# Side-chain substitutions in a nanobody designed against YfcL

The target was the YfcL protein from *Catenovulum*.

Target sequence: MQQAQEFLDEIENKLDALVANADEDTLFTSGYLRGHIMLAAGYLENDNKMTIDNIISATNDSLEKAIAAGELSDEDQVLVKSLWASLL

Starting nanobody (both chains numbered sequentially): QVQLQESGGGLVQAGGSLRLSCAVSGSNYIFYRMDWYRQAPGKQRELVASLYRRGSTSYADSVKGRFTITRDNAKNTVYLQMNSLKPEDTAVYYCHAAAMDVLNGNAKNEYWGQGTQVTVSS

Predicted complex (target, then binder):
């Protein structure tokens, strides 16, 4: 029933574990990615469309829009995408 | 709360130089991009230079080789060194910051300074 919520809970647990002894790169990338994931999930929940597939798709779209807008350096794009892949 | 305060604008003759400063205040934020924008009368605000959190930079084609964005972490200040100024560089220059609020769920916010006028006479 709450498969999507369990997915989000596991992601938050993994991200929380990373920040315990984090360097500056990990603090930034984990926080940045968490913000994108939770915002996407919030919109999906409000629309009653919160599924694992929708969370992944909406997060990907959100990251791609931010990257296209020039929010991240090339290095930070790699770090954020790498972290996101590791959570899936 | 983030506050940005520009200074260093003024009147300069073509070929001259100016250095703009942007004093940055605020704790518990991660600034992942600092920018200078400019807006000439009757035109849209345009991006001039960006400085990313790890030090890489980018510039608008119209200013490459003439302008340099830097940061002094000890002073929490971002600079725009403008050399070989041209009349078309006349504009209000704005400091802009993209930051994450680490105490408020890593919310992304953008902040703008009030602007400083640069006038380049021929």

All structures were computed, and every statement about binding is a prediction drawn from a modelled interface rather than a measurement.

## Trial 1: N104G/K108L

N104G/K108L was expected to enhance affinity over the starting nanobody and became the working design. In the binder's CDR3, K108 had touched target Y32, hydrogen-bonded to H36 and formed a salt bridge with E71. Leucine kept only the Y32 contact, while position 104 made no lasting contact in either form. Elsewhere, binder R53 gained a salt bridge with target E24. A nonpolar side chain may suit the aromatic neighbour of position 108, although glycine could also have helped the loop.

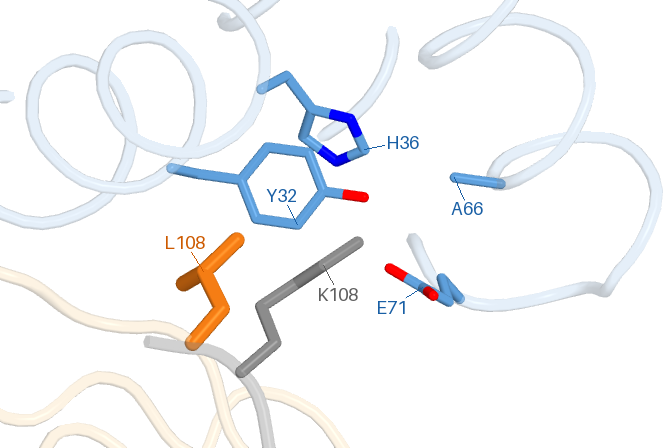
K108L is shown with target Y32, H36 and E71, the old side chain in gray, the new in orange and target residues in blue. Each close-up shows one of several predicted models, with close polar atoms joined by dashes; the text follows the consensus of the predictions, so the two can differ.

## Trial 2: Y32L/Y52L

Y32L/Y52L was predicted to reduce affinity sharply and was discarded. Binder Y32, in CDR1, had rested against target F28 and Y32. Binder Y52, in CDR2, had hydrogen-bonded to the backbone of target G70 and lain along L72 and S73. No reliable complex emerged with the leucines, which lack both the flat ring and the hydroxyl of tyrosine.

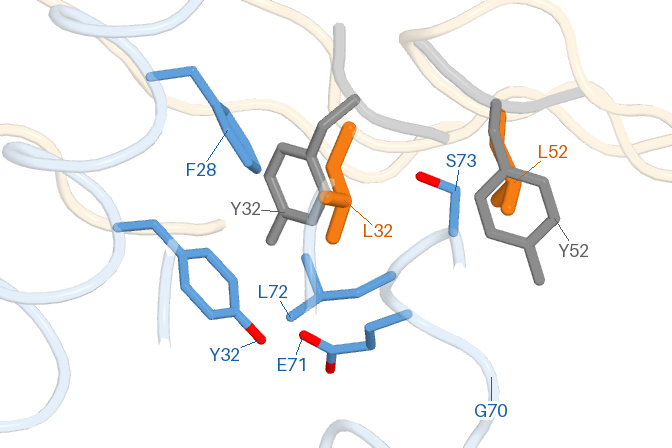
Y32L/Y52L is shown with target F28, Y32 and G70 to S73.

## Trial 3: Y32N/L108Y

A large loss of affinity was expected from Y32N/L108Y, so the working design stood. Both original binder residues had touched target Y32, and the variant could not be placed with confidence. Asparagine may have offered too little surface to the target's aromatic residues, or tyrosine may have been too bulky at 108.

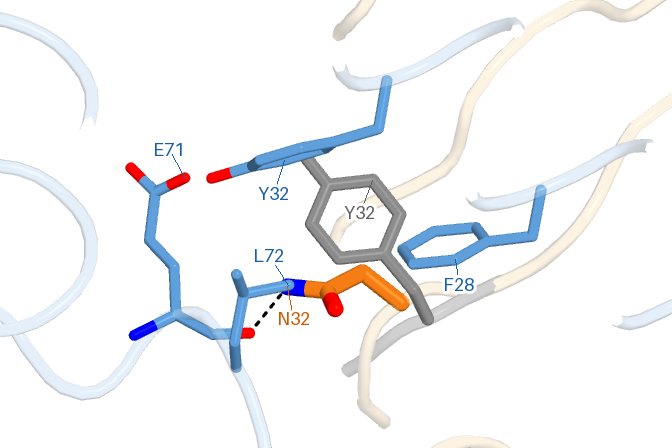
Y32N is shown with target F28, Y32, E71 and L72.

## Trial 4: Y52E/R53Y

Y52E/R53Y was also rejected, being expected to reduce affinity greatly. In CDR2, binder R53 had formed salt bridges with target E24, D25 and D76 and leaned on F28. The variant yielded no dependable pose. Removing a positive charge and adding a negative one beside this acidic surface was plausibly unfavourable, as was losing the tyrosine that held the target's G70 loop.

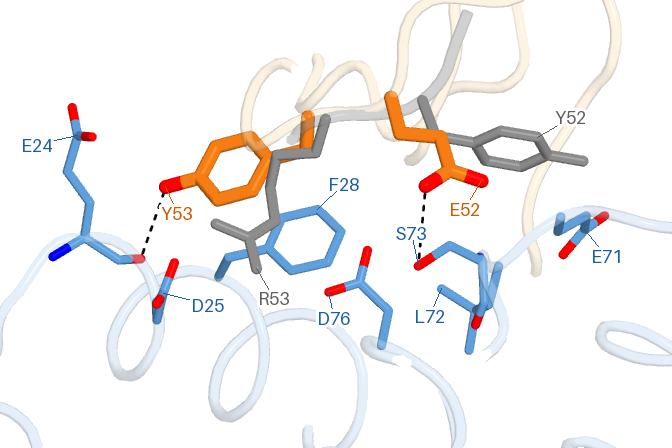
Y52E/R53Y is shown with target E24, D25, F28, L72, S73 and D76.

## Trial 5: R54K/M100V

R54K/M100V was expected to enhance affinity and was carried forward. Lysine at binder position 54, in CDR2, preserved the salt bridge with target D25. In CDR3, M100 had touched target L27, F28 and G31, whereas valine touched F28, G31 and Y32. Binder Y32, N106 and L108 also gained contacts with target L72, R34 and G35, respectively. Compact valine may have let the loops settle closer to the helix, though its effect was not separated from that of lysine.

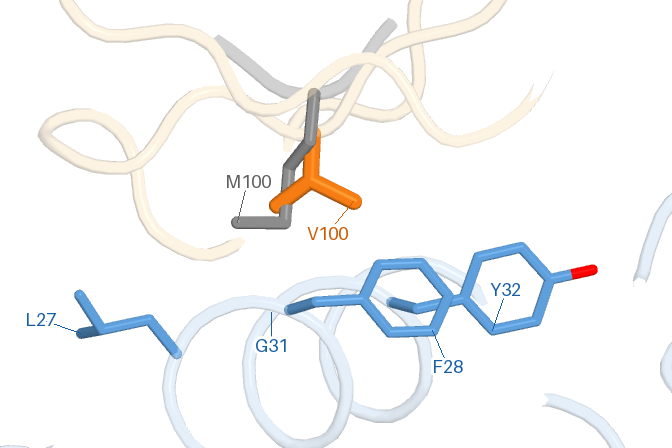
M100V is shown with target L27, F28, G31 and Y32.

## Trial 6: Y52E/G105F

Predicted affinity fell steeply with Y52E/G105F, and neither substitution was kept. Glutamate at binder position 52 still touched target S73 but lost L72 and the hydrogen bond to G70. Phenylalanine at 105, where glycine had made no stable contact, only grazed target R34. The weakened hold on the target loop was a likely cause, although replacing glycine may also have strained CDR3.

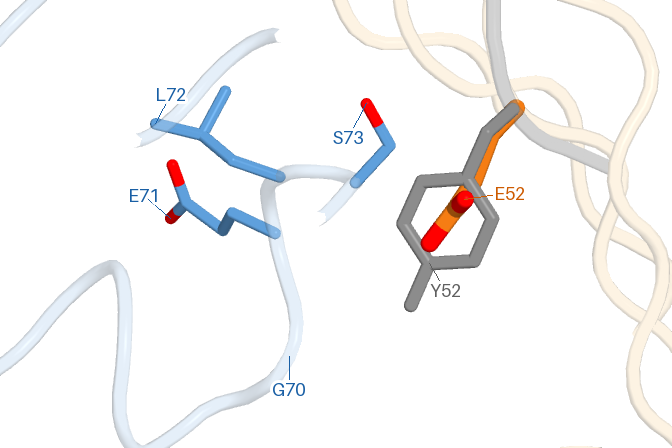
Y52E is shown with target G70, E71, L72 and S73.

## Trial 7: R53Y/G105M

R53Y/G105M was set aside with a large expected reduction in affinity. Binder Y53 kept the contact with target F28 and hydrogen-bonded to D25 and the backbones of E24 and D25, but arginine's salt bridges with D25 and D76 disappeared. Position 105 remained unengaged, and binder V100 lost target F28. Neutral hydrogen bonds seemed a poor replacement for positive charge among these carboxylates.

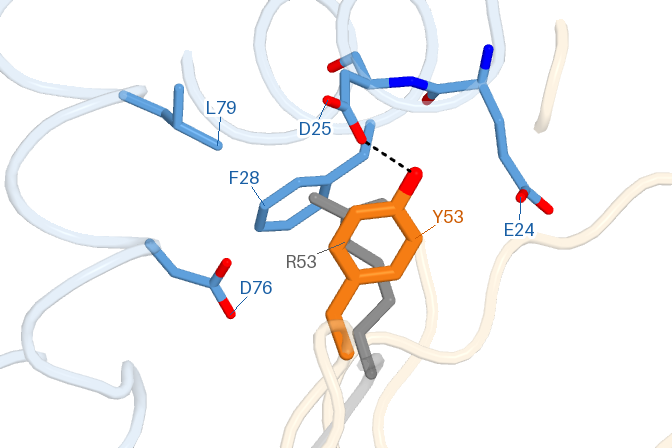
R53Y is shown with target E24, D25, F28 and D76.

## Trial 8: Y32R/V100A

With Y32R/V100A, affinity was expected to be much reduced, and the working design was retained. Binder R32 kept tyrosine's contacts with target F28, Y32, E71 and L72, adding a salt bridge and a backbone hydrogen bond to E71. Binder A100 lost target G31. The added polar bonds did not rescue the pair, perhaps because arginine fitted less snugly than a ring or alanine left a gap.

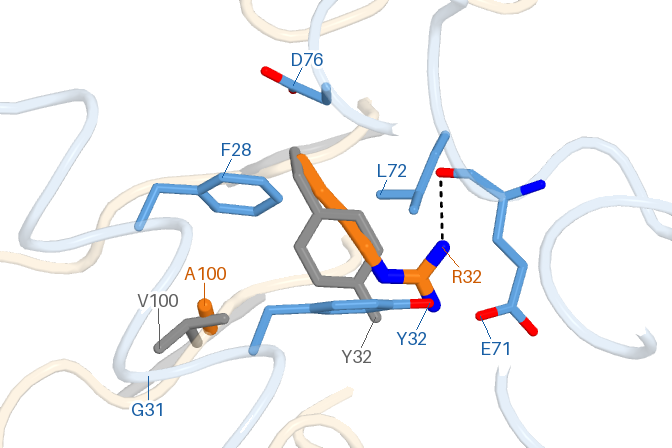
Y32R/V100A is shown with target F28, G31, Y32, E71 and L72.

## Trial 9: Y32V/N106W

Y32V/N106W was predicted to reduce affinity substantially and was dropped. The shorter valine at binder position 32 no longer reached target L72. In CDR3, tryptophan at 106 touched target G31 and R34, where asparagine had touched R34 and M38. Binder I30, R33 and L108 also lost contacts, suggesting that shrinking one side chain while enlarging another disturbed the wider fit.

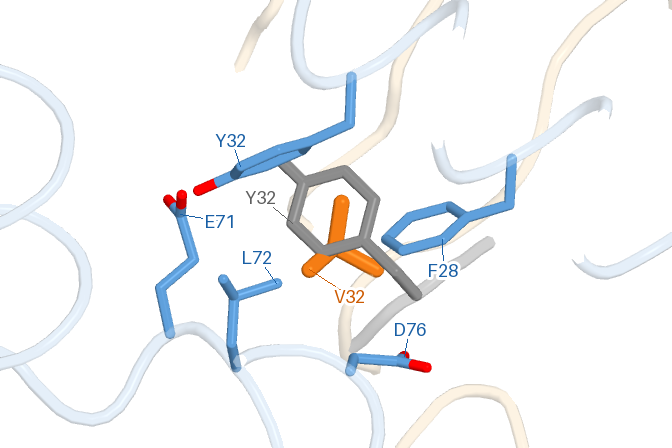
Y32V is shown with target F28, Y32, E71 and L72.

## Trial 10: N106G/L108F

N106G/L108F was expected to reduce affinity and was not adopted. Glycine at binder position 106 gave up asparagine's contacts with target R34 and M38 and merely brushed the helix. Phenylalanine at 108 met the same target residues as leucine, namely Y32, G35 and H36. The larger ring thus reached no new partner that might have offset the missing side chain.

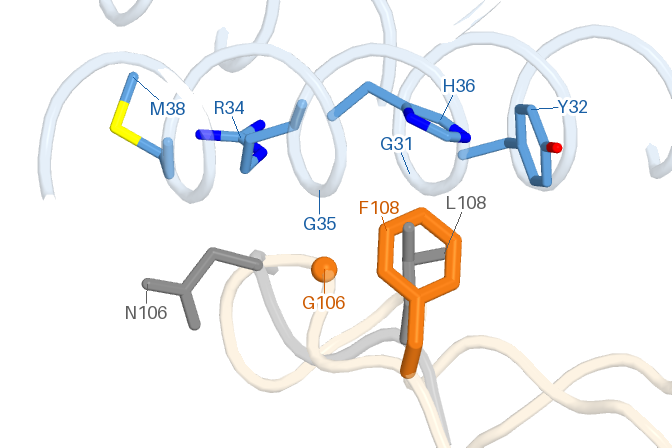
N106G/L108F is shown with target Y32, R34, G35, H36 and M38.

## Trial 11: K54R/S56N

Lower affinity was predicted for K54R/S56N, leaving the working design unchanged. Restoring arginine at binder position 54 kept the salt bridge with target D25, added one with D76 and brought contact with E75. Nearby in CDR2, S56 had skimmed target S73, and asparagine skimmed E75 instead. These contacts did not explain the decline.

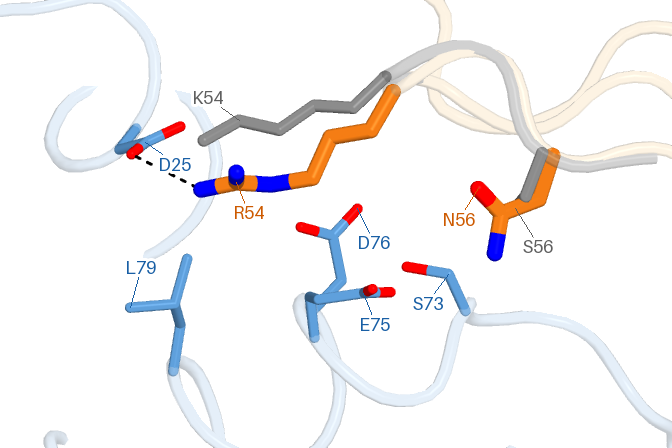
K54R/S56N is shown with target D25, S73, E75 and D76.

## Trial 12: A98L/L103S

A98L/L103S, both in CDR3, was expected to enhance affinity and entered the working design. Leucine at binder position 98 reached target E71, with which alanine had made no lasting contact. An unfavourable approach of binder E110 to E71 also disappeared. Position 103 stayed clear of the target as either residue. Leucine may have filled space beside the glutamate's aliphatic stem, though a contribution from serine could not be excluded.

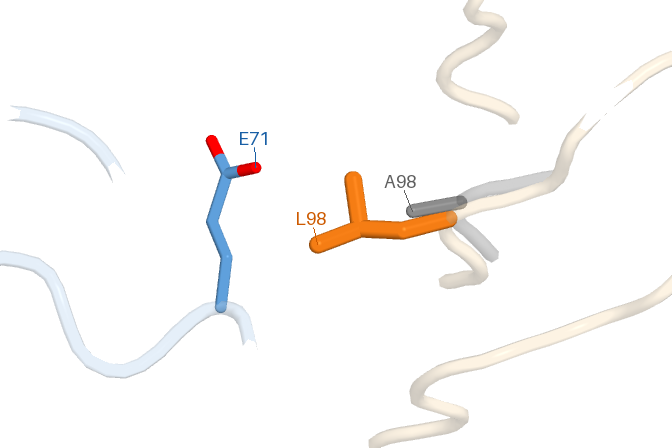
A98L is shown with target E71.

## Trial 13: Y32T/L108P

The expected effect of Y32T/L108P was to reduce affinity, and it was rejected. Threonine at binder position 32 retained target F28 but lost Y32, E71 and L72. Proline at 108 kept target Y32 and H36 but lost G35. Threonine was probably too short to span the helix and loop as tyrosine had.

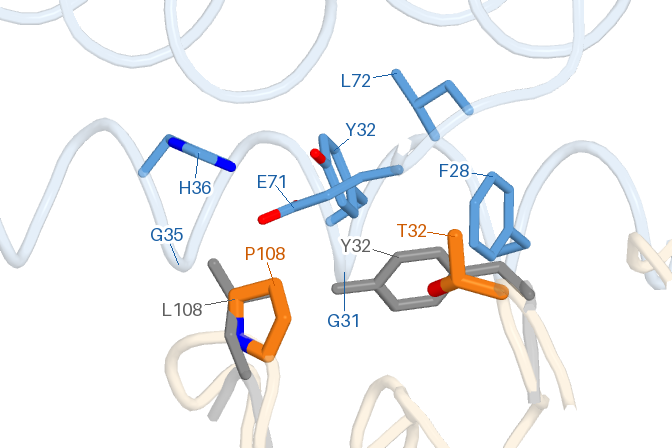
Y32T/L108P is shown with target F28, Y32, G35, H36, E71 and L72.

## Trial 14: Y52F/R53S

Y52F/R53S brought a severe predicted loss of affinity and was discarded. Phenylalanine preserved the ring at binder position 52 but lacked the hydroxyl, the likely donor to the backbone of target G70. Serine at 53 had neither the length nor the charge to bridge to target E24, D25 and D76. The modelled placement was too uncertain to show new contacts.

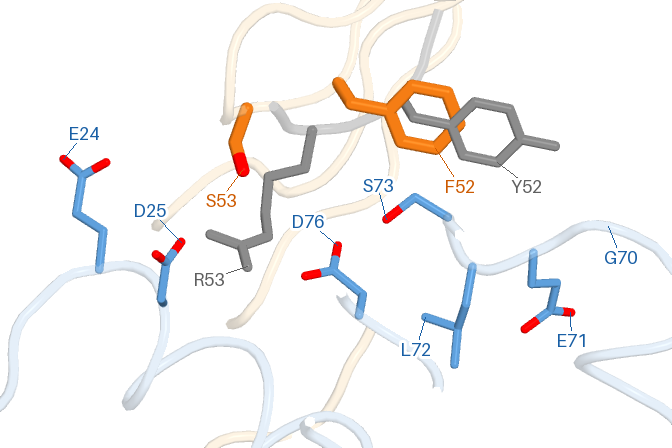
Y52F/R53S is shown with target E24, D25, G70, L72, S73 and D76.

## Trial 15: I30T/L98T

I30T/L98T was expected to reduce affinity markedly, and the working design remained. In CDR1, binder I30 had lain against target E24, L27 and F28, of which threonine kept only F28. Threonine at binder position 98 lost target E71. Both substitutions removed nonpolar bulk, and the thinner packing plausibly accounted for the result.

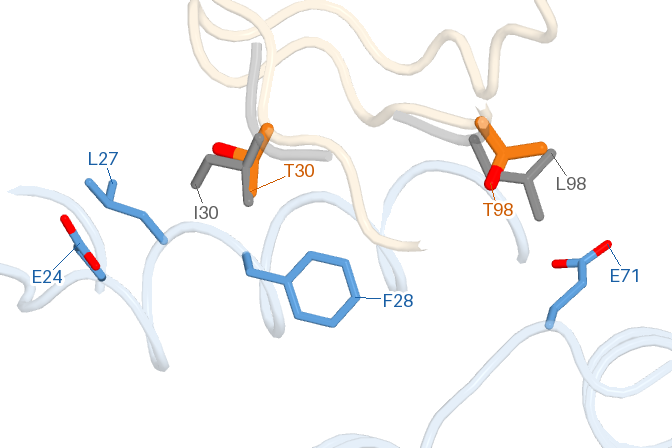
I30T/L98T is shown with target E24, L27, F28 and E71.

## Trial 16: I30L/L98K

Affinity was expected to decline with I30L/L98K, which was not retained. Leucine at binder position 30 touched the same target residues as isoleucine, and lysine at 98 kept the E71 contact while adding a salt bridge. No lost contact explained the outcome, although the cost of stripping water from lysine, or leucine's different branching, may have mattered.

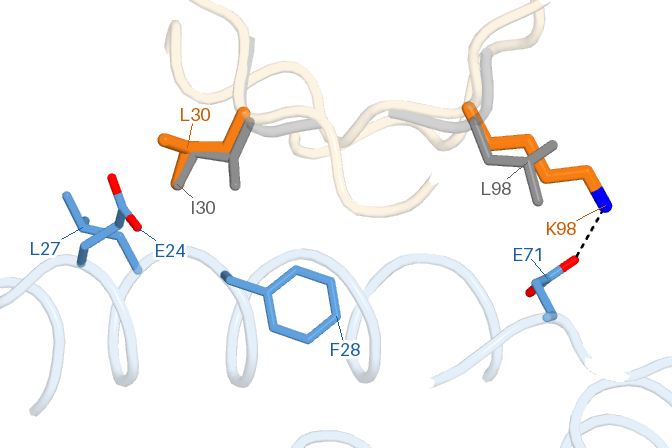
I30L/L98K is shown with target E24, L27, F28 and E71.

## Trial 17: Y32Q/V100F

Y32Q/V100F was rejected, as it was predicted to reduce affinity greatly. Binder Q32 kept tyrosine's partners and hydrogen-bonded to the backbone of target E71, while binder F100 lost target Y32. Binder R33, N106 and L108 lost contacts with target E71, R34 and G35, respectively. Phenylalanine may have held CDR3 away from the helix, and glutamine may have filled tyrosine's place poorly.

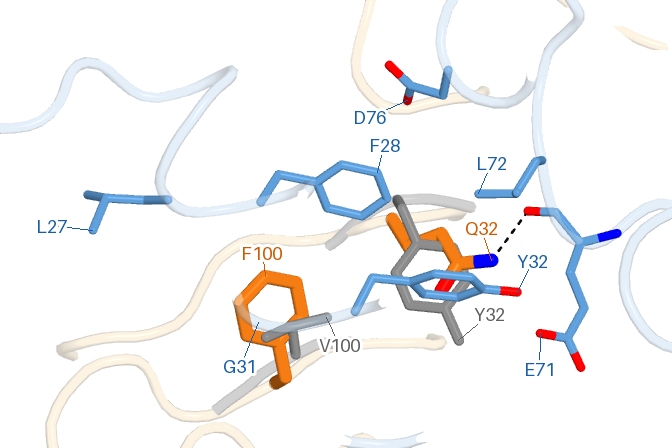
Y32Q/V100F is shown with target F28, G31, Y32, E71 and L72.

## Trial 18: L98Q/L108R

Reduced affinity was expected for L98Q/L108R, so both leucines stayed. Binder Q98 still touched target E71. Binder R108 lost target G35 but hydrogen-bonded to H36 and formed a salt bridge with E71, much as the original lysine had. Binder Y32 meanwhile lost its E71 contact. Once again, pairing a positive charge with that glutamate brought no evident benefit.

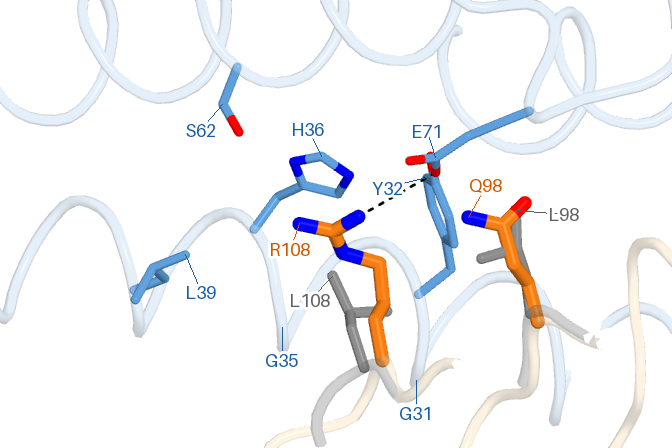
L98Q/L108R is shown with target Y32, G35, H36 and E71.

## Trial 19: N106S/L108P

N106S/L108P was expected to leave affinity essentially unchanged and did not replace the working design. Binder S106 lost target R34 and only grazed G35. Binder P108 kept all of leucine's partners, target Y32, G35 and H36, and binder A107 gained contact with target L39. Proline's tolerance here suggested that Y32T had caused much of the decline in trial 13.

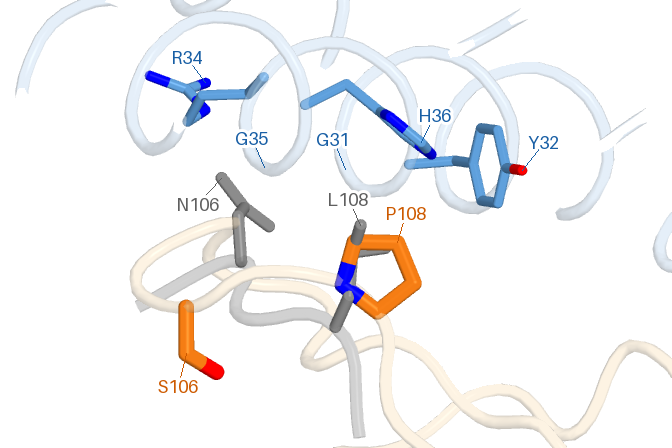
N106S/L108P is shown with target Y32, R34, G35 and H36.

## The resulting design

The best design came from trial 12 and carried R54K/A98L/M100V/L103S/N104G/K108L. Its interface was modelled with confidence, and it was expected to enhance affinity greatly over the starting nanobody.

Final sequence: QVQLQESGGGLVQAGGSLRLSCAVSGSNYIFYRMDWYRQAPGKQRELVASLYRKGSTSYADSVKGRFTITRDNAKNTVYLQMNSLKPEDTAVYYCHALAVDVSGGNALNEYWGQGTQVTVSS

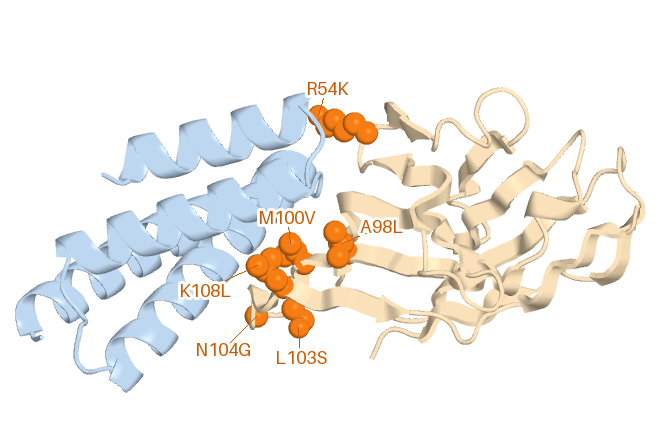
The final complex is shown with the target in pale blue, the binder in pale orange and side chains that differ from the start as orange spheres.

## What the predictions favoured

Because substitutions came in pairs, preferences at single positions remained inferences. Along the target's helical face from L27 to H36, the predictions favoured closely fitting nonpolar side chains: binder I30 against L27 and F28, V100 against G31 and its aromatic neighbours, and L108, or possibly proline, against Y32, G35 and H36. Binder Y32 linked this face to the target loop at E71 and L72, and every variant lacking it fared worse.

That loop was best served by binder Y52 and R33, both hydrogen-bonded to the backbone of G70, and by L98 beside E71. The target's acidic patch of E24, D25, E75 and D76 favoured positive charge, supplied by binder R53 and K54.

The predictions argued against replacing binder Y32 or Y52, neutralising R53, shrinking I30 or L98, or moving to alanine or phenylalanine at 100. Large side chains at 105 and 106 appeared only in much poorer designs. Salt bridges to target E71 from binder positions 32, 98 or 108 never accompanied an improvement, so shape and nonpolar contact appeared to matter more there than charge.